Mutating a minibinder against a Sphingomonadaceae antibiotic biosynthesis monooxygenase

The target is an antibiotic biosynthesis monooxygenase from Sphingomonadaceae.

Target sequence: MRHARQQTRLTTMPDRVPPVRSFASGRERLTSSVYKVDKFAVPAASIDAFVAKLTETHAFLDDMEGCIQNLILTQESGPGGYNIVTIVEWRDQACLDRARSLAAERYRESGFEPATMIDALGIRADLGNYRVVEH

Starting binder: MKEDNRELTIEEIEEYKEQAKDNPEQKRGLSLFIEYLKKNNRKVSVSELEKYLGRPIRSDDDLIYYFRYLVESDGVDDKELKKELLNYFFV

Predicted complex (target, then binder):
Amino acid sequence: MRHARQQTRLTTMPDRVPPVRSFASGRERLTSSVYKVDKFAVPAASIDAFVAKLTETHAFLDDMEGCIQNLILTQESGPGGYNIVTIVEWRDQACLDRARSLAAERYRESGFEPATMIDALGIRADLGNYRVVEH
Amino acid sequence: MKEDNRELTIEEIEEYKEQAKDNPEQKRGLSLFIEYLKKNNRKVSVSELEKYLGRPIRSDDDLIYYFRYLVESDGVDDKELKKELLNYFFV
């Protein structure tokens, strides 16, 4: 429907613009969202293994209710000590709380212990929740 | 006379734990916090907690992040507790 073209009419019509993303939804995310921002100092030899695991765990988060954005970032430049940063935007704290519980269960079932991996790979982690500054 | 350093009481932390929305991870995190405070006879200043946060308390996560901060700053040599806290926040 919203992407349909009038194939049965011979008319000069402008190209359909892509569906417009909901700006109201984006604005609501900015006002109520909780950003989980995790920063990792990862030894060079451990980067591939860690990013592979993050790709797996963050794919699981993509399907969670209230997951608005999900980014795995590598350091582009600058003297900072963290070379991998992940950012997950949750619609609200309740969504993050639910996702944490579901992820903990999945990790338990698969035998994945994040702290064990972090230690074995020599990673230093700085984990935290953030909100947009309010004025 | 001024009172600027109110303590966050065990009873208040129990209230946060009771209000957890059937989230077993949060309830466990707060239970561990309570046990830590009791075992170590550790007091929590609300003003120090809010200085750590840079704002008033908003959620159970704030308490559990502060708990992790205390475990680290107190120099606790409890590997299992440190693992539980890191596992909690990895999500």
């Amino acid at each position: 429907m919203r992407h349909a073209r009038q194939q049965t009419r011979l008319t000069t019509m402008p190209d359909r613009v892509p569906p417009v993303r909901s700006f109201a939804s984006g604005r609501e995310r900015l006002t109520s969202s909780v950003y989980k921002v995790d920063k990792f100092a990862v030894p060079a030899a451990s980067i591939d293994a860690f990013v592979a695991k993050l790709t797996e765990t963050h794919a699981f988060l993509d399907d969670m209710e209230g997951c608005i954005q999900n980014l795995i970032l590598t350091q582009e430049s600058g003297p900072g000590g963290y070379n991998i940063v992940t950012i997950v935007e949750w619609r609200d704290q309740a969504c993050l709380d639910r996702a944490r519980s579901l992820a903990a269960e999945r990790y338990r079932e698969s035998g994945f212990e994040p702290a064990t991996m972090i230690d074995a790979l020599g990673i230093r982690a700085d984990l935290g929740n953030y909100r947009v500054v309010e004025h | 006379m001024k009172e600027d350093n109110r303590e966050l009481t065990i009873e208040e932390i129990e209230e946060y734990k009771e209000q957890a929305k059937d989230n077993p991870e949060q309830k466990r995190g707060l239970s561990l916090f309570i046990e830590y405070l009791k075992k170590n006879n550790r007091k929590v200043s609300v003003s120090e907690l809010e200085k750590y946060l840079g704002r008033p308390i908003r959620s159970d996560d704030d308490l559990i992040y502060y708990f992790r901060y205390l475990v680290e700053s107190d120099g606790v040599d409890d590997k299992e507790l440190k693992k539980e806290l890191l596992n909690y926040f990895f999500v």

Every structure and effect reported here comes from computational prediction, and none is measured.

The first candidate is R58H/L86I. In the starting design, our initial baseline, binder loop residue R58 lies near the similarly charged target R131, and L86 in helix 5 rests against target A115, I118 and L127. With R58H/L86I, the predicted hold on the target is about unchanged, and the baseline stays. H58 has no lasting contact, and I86 keeps only A115. Reduced repulsion may offset poorer packing, or neither change may matter much.

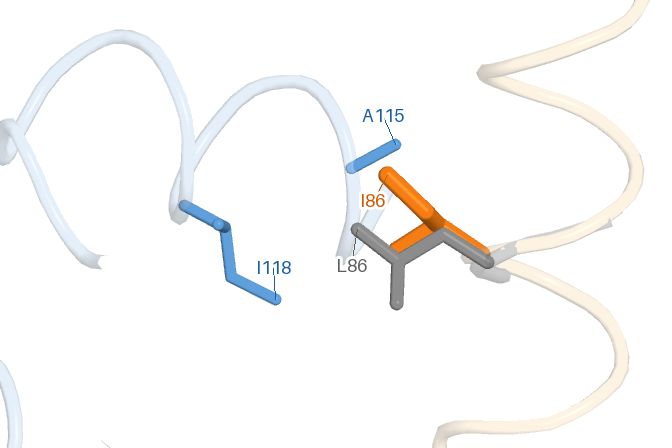
L86I near target A115 and I118, with the old binder laid onto the new pose; old side chains are gray, new ones orange and target residues blue. Dashes in these pictures mark polar contacts in a single prediction; the text goes by what most predictions agree on, which may be fewer bonds.

Next is F89W/F90L. Binder F89 touches target L127 and hydrogen bonds through its backbone to K36, while binder F90 sits among target F40, F112, P114 and M117. F89W/F90L leaves the design a weaker binder in the prediction and is dropped. The model cannot place it reliably, so its contacts are unknown. Tryptophan may be too bulky, or leucine too small for the hydrophobic pocket.

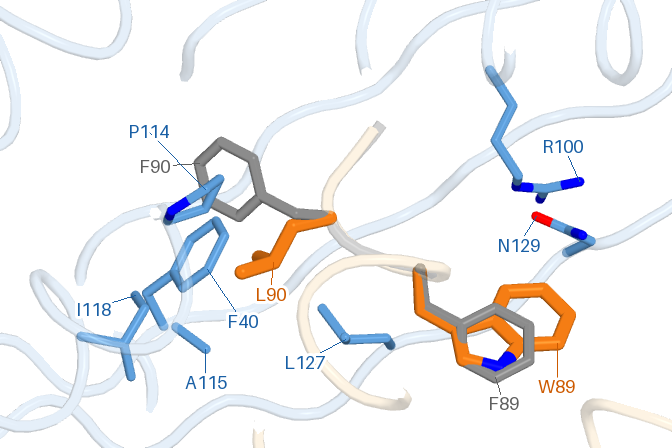
F89W/F90L with target F40, P114, L127 and their neighbors.

N23L/Q26E changes two binder residues that hydrogen bond to target D97, N23 from a loop and Q26 from helix 2. Against the baseline, this variant is predicted to bind far more weakly. No dependable pose emerges. Glutamate would put a negative charge beside D97 and leucine cannot form a side-chain hydrogen bond, so either could contribute.

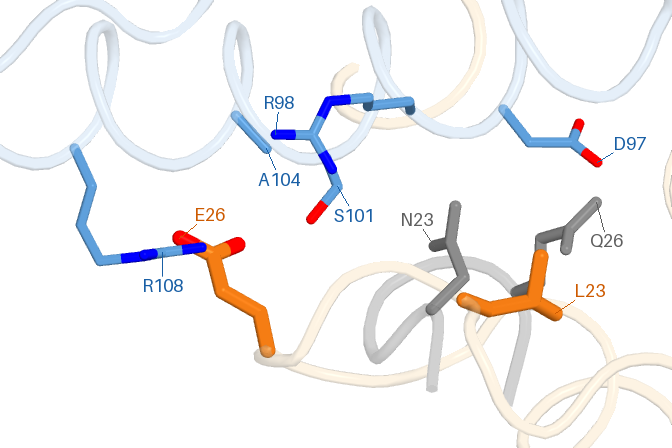
N23L/Q26E laid onto the earlier design's pose, near target D97, R98 and S101.

Y88F/F89A alters the end of binder helix 5. Y88 lies against target R100 and hydrogen bonds to it through both side chain and backbone, and binder F89 meets target K36 and L127. The computed verdict is greatly reduced binding. The binder's placement is again uncertain. Losing the hydroxyl that engages R100 is a plausible cause, though it cannot be separated from the truncation at 89.

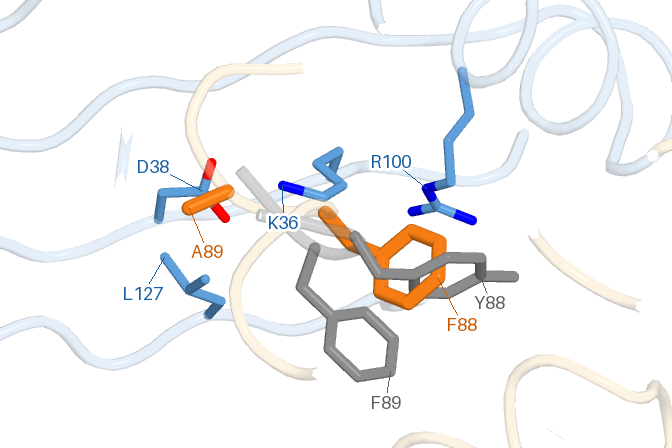
Y88F/F89A laid onto the earlier design's pose, near target K36, D38, R100 and L127.

N23F/F89S replaces the binder asparagine that bonds to the backbone of target D97 and the phenylalanine beside target L127. With these mutations, the binder is expected to bind more avidly, and the candidate becomes the baseline. Binder F23 leans on D97, and S89 retains both the L127 contact and the backbone bond to target K36. Binder K83 gains a salt bridge to target E113, although binder Y65 loses its bond to target N129. Position 89 apparently needs no ring, but neither mutation can be credited alone.

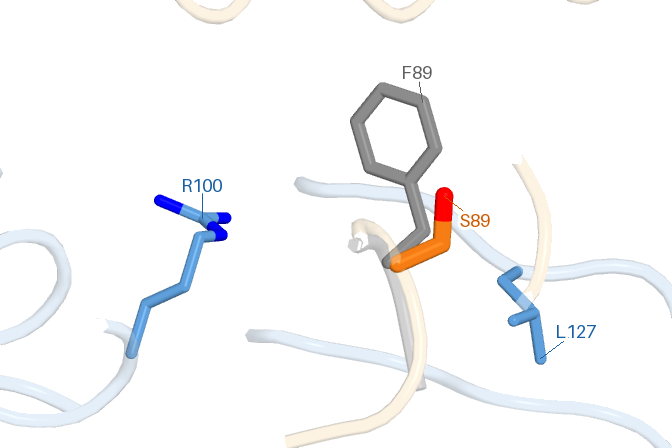
F89S with target R100 and L127.

In D61E/K83L, the original D61 of binder helix 4 hydrogen bonds to target Q93 and N129 and pairs with R100, while binder K83 meets target E113 and A115. Introducing the pair is predicted to lower binding sharply. E61 keeps those partners but sits near the negative target D97. L83 gives up the salt bridge and touches target A115 and D119, and the pose moves. The longer acid may displace the binder, and the missing bridge may add to the cost.

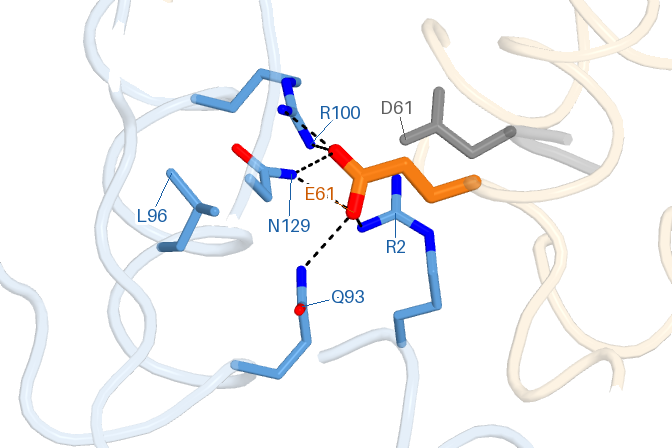
D61E with target Q93, L96, R100 and N129.

N87Y replaces a residue in binder helix 5 that hydrogen bonds to the backbone of target A115. With N87Y, the modelled hold loosens greatly. Tyrosine bonds to the backbone of target A104 instead and touches P114, with the binder repositioned. The short amide probably sets a spacing that the long ring cannot keep.

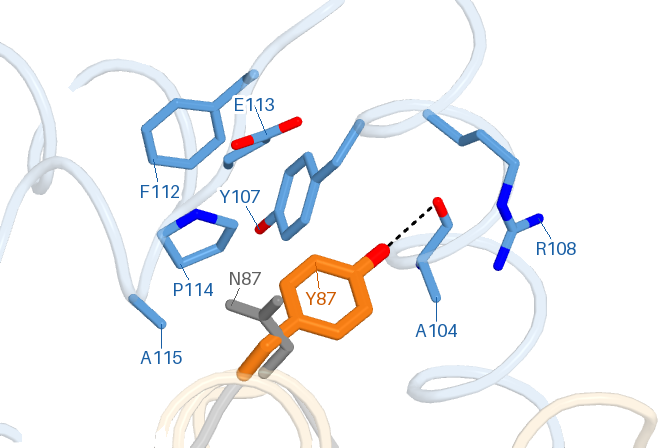
N87Y among target residues including A104, P114 and A115.

R55H/V91I changes binder loop residue R55, which has no stable target contact, and the terminal V91, which touches target K36, A99 and R100 and bonds through its backbone to Y107. The pair leaves the design a stronger predicted binder and is carried forward. H55 remains unengaged, I91 lies against target R100, A104 and Y107, and binder Y65 regains its bond to target N129. The larger aliphatic side chain may fit the target helix better, although an indirect effect of H55 is possible.

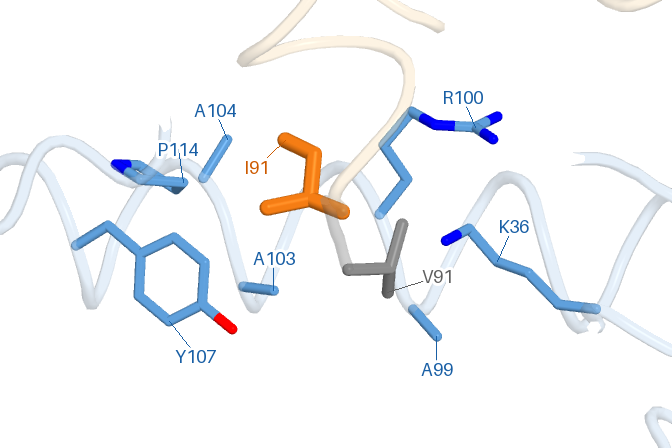
V91I with target K36, R100, A104, Y107 and nearby residues.

R58K keeps the positive charge on the binder loop next to target R131. Compared with the baseline, the variant is predicted to bind more tightly, so it becomes the new baseline. K58 is still near R131, but the pose adjusts: binder F90 reaches target L54 while losing a backbone bond to K36, and binder I91 reaches target L96. Better seating of the hydrophobic tail may be the benefit, since the contacts at 58 do not explain it.

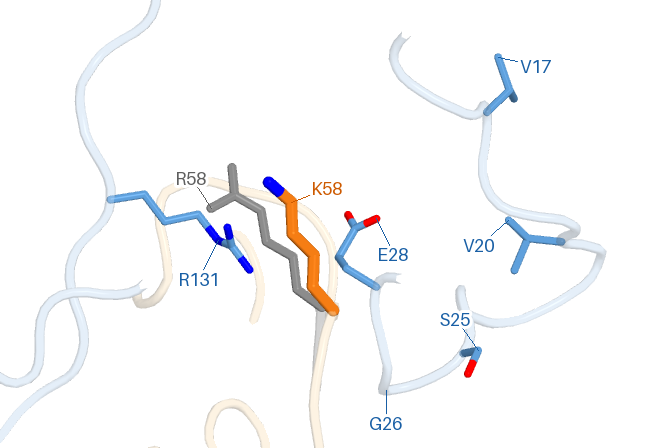
R58K with target S25, G26, E28 and R131.

Y52F/L86F changes Y52 in binder helix 3, which has no persistent target partner, and L86, which contacts target A115, I118 and L127. The predicted verdict is much reduced binding. F86 adds target P114 and A125, but the binder moves and its F90 loses target L54 and M117. The added bulk may pull the tail out of position.

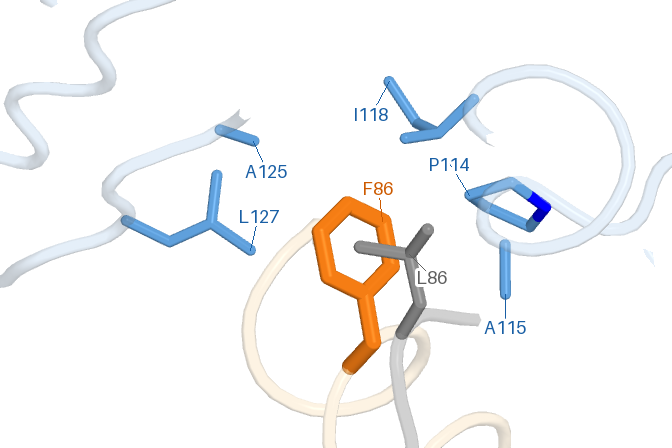
L86F from the double mutant, with target P114, A115, I118, A125 and L127.

L86F is now tried alone, replacing the same leucine on target A115, I118 and L127. With L86F, the binder is expected to bind less avidly. The ring again adds P114 and A125, while binder F90 loses target L54 and binder I91 loses target K36 and L96. Extra local packing seems to come at the tail's expense. The decline is milder than with Y52F included, suggesting that Y52F carries its own cost.

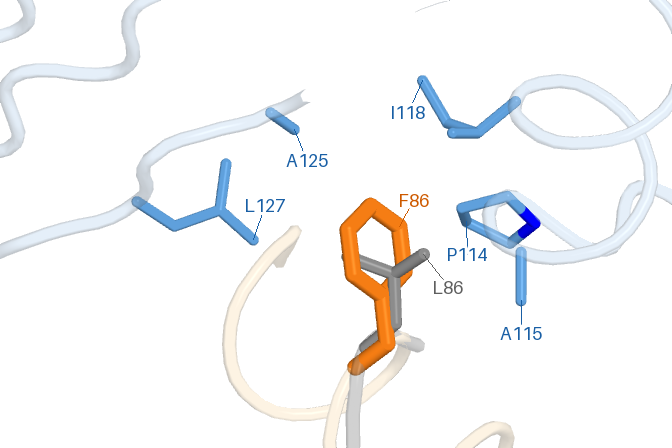
L86F alone, with target P114, A115, I118, A125 and L127.

Q26Y/I57K replaces binder Q26, which hydrogen bonds to target D97, and binder loop residue I57, which rests on the target's F23. Introducing both is computed to lower binding substantially. Neither new residue holds a target contact, and the pose changes. Tyrosine may lack the geometry to reach D97, and a charged lysine is probably a poor substitute in a hydrophobic contact.

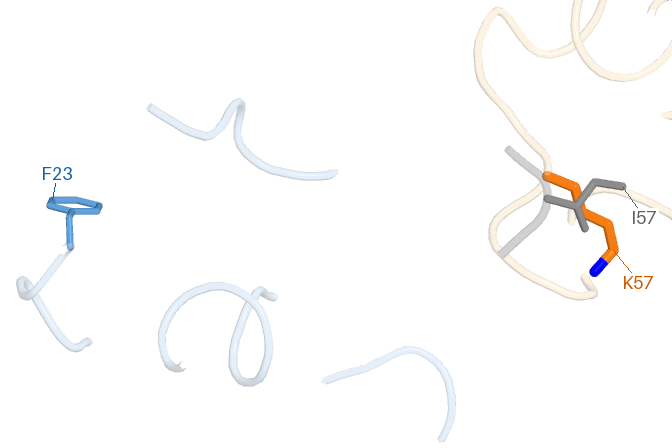
I57K beside target F23.

K58Y/S89L alters the binder lysine near target R131 and the serine that meets target K36 and L127. The predicted hold becomes far looser. Y58 touches target L30, and L89 keeps the backbone bond to K36 but leaves L127. In the altered pose, binder Y88 loses a hydrogen bond to target R100, and binder F90 loses target L54 and M117. Removing the like charge does not compensate, perhaps because one or both bulkier residues unseat the tail.

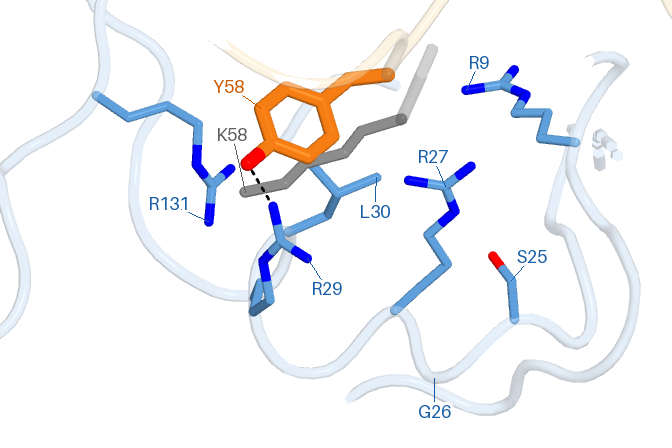
K58Y with target R27, L30, R131 and surrounding residues.

R6F/D61Q changes binder loop residue R6, which has no steady partner on the target, and D61, which engages target Q93, R100 and N129 close to D97. The pair leaves a far weaker binder in the model. F6 makes no lasting contact. Q61 hydrogen bonds to Q93 and R100 but lacks the salt bridge and the N129 bond, and the pose shifts. The charge at 61 is probably worth more than any repulsion from D97 costs, although R6F is not tested separately.

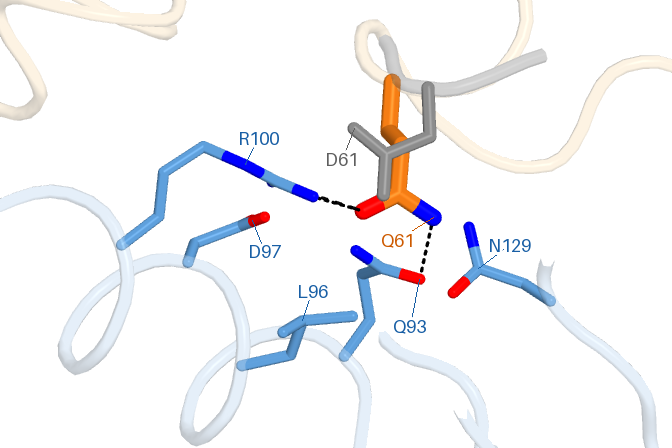
D61Q with target Q93, L96, D97, R100 and N129.

F23N/D60S restores asparagine where binder F23 lies on target D97 and replaces D60 in binder helix 4, which only grazes target R27. Set against the baseline, the variant is predicted to bind much more weakly. N23 recovers its bond to the D97 backbone, and S60 is unengaged. The binder shifts, its E25 losing target R100 and its F90 losing target L54. The ring at 23 may help maintain the pose, but losing the acid near R27 could also matter.

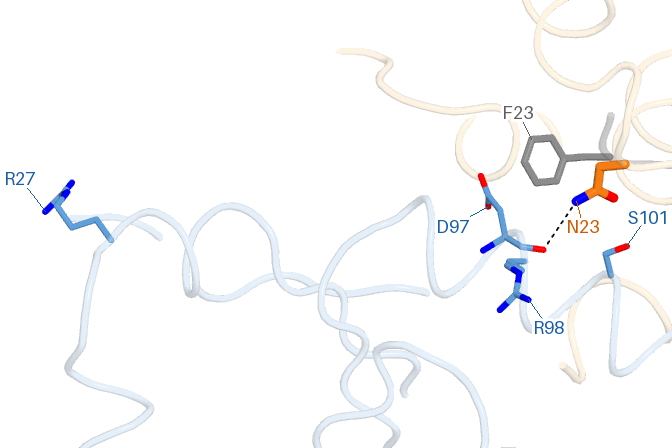
F23N with target R27, D97, R98 and S101.

L8R/I57L changes two binder loop residues: L8, with no consistent target contact, and I57, which touches the target's F23. The computed verdict is severely reduced binding. Neither R8 nor L57 keeps a contact. The contact with target F23 may depend on isoleucine's shape as well as its hydrophobicity, or L8R may disturb the binder's own fold.

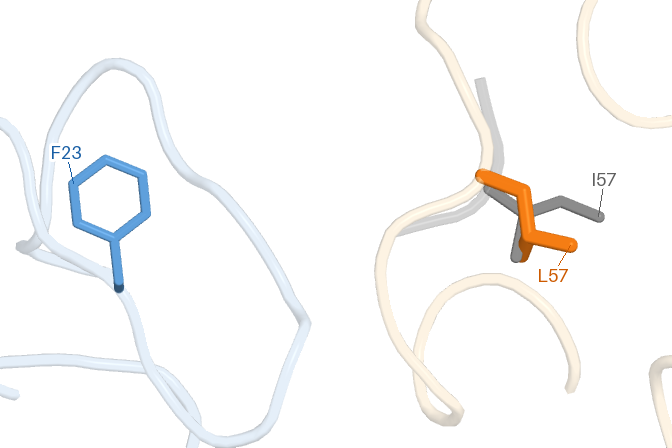
I57L beside target F23.

F23Y adds a hydroxyl to the binder ring that rests on target D97. With F23Y, the binder is expected to bind far less avidly. Y23 touches both D97 and target R98, but the pose moves and binder I91 loses target L96. The hydroxyl may be hard to accommodate, though these modest contact changes do not fully explain so large a loss.

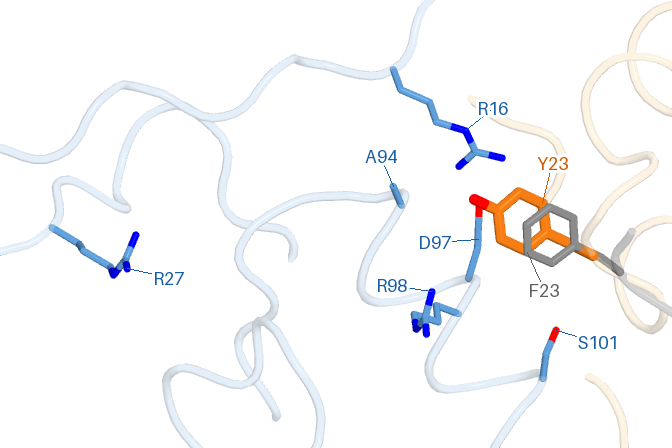
F23Y with target A94, D97, R98 and S101.

The best design is the baseline reached with R58K. It carries N23F/R55H/R58K/F89S/V91I and is predicted to bind far better than the starting design, with a confidently modelled interface.

Final binder: MKEDNRELTIEEIEEYKEQAKDFPEQKRGLSLFIEYLKKNNRKVSVSELEKYLGHPIKSDDDLIYYFRYLVESDGVDDKELKKELLNYSFI

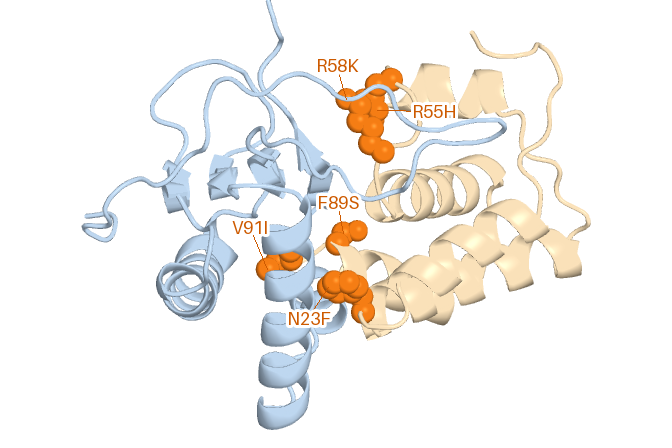
The whole final complex, with the target pale blue, the binder pale orange and side chains that differ from the start as orange spheres.

The predictions favor a binder with a well-seated hydrophobic tail: F90 among target F40, L54, F112, P114 and M117, and I91 against target K36, L96 and R100. Just before the tail, they prefer leucine to phenylalanine at 86 and asparagine to tyrosine at 87. Serine suffices at 89, where the backbone supplies the bond to target K36.

Around target D97 and R100, the favored binder keeps a polar network, with a short acid at 61, tyrosine at 88 and glutamine at 26. In its loops it has phenylalanine rather than tyrosine at 23, isoleucine at 57 against the target's F23, and lysine rather than arginine at 58. Single mutations support the preferences at 23, 58, 86 and 87, while the rest are inferred from paired changes.

The predictions disfavor added bulk at binder positions 86 and 87 and, less certainly, tryptophan or leucine at 89, a longer or neutral residue at 61, and replacements at 26 or 57. Against this target, a new local contact tends not to pay off when it moves the binder's tail away from its hydrophobic partners.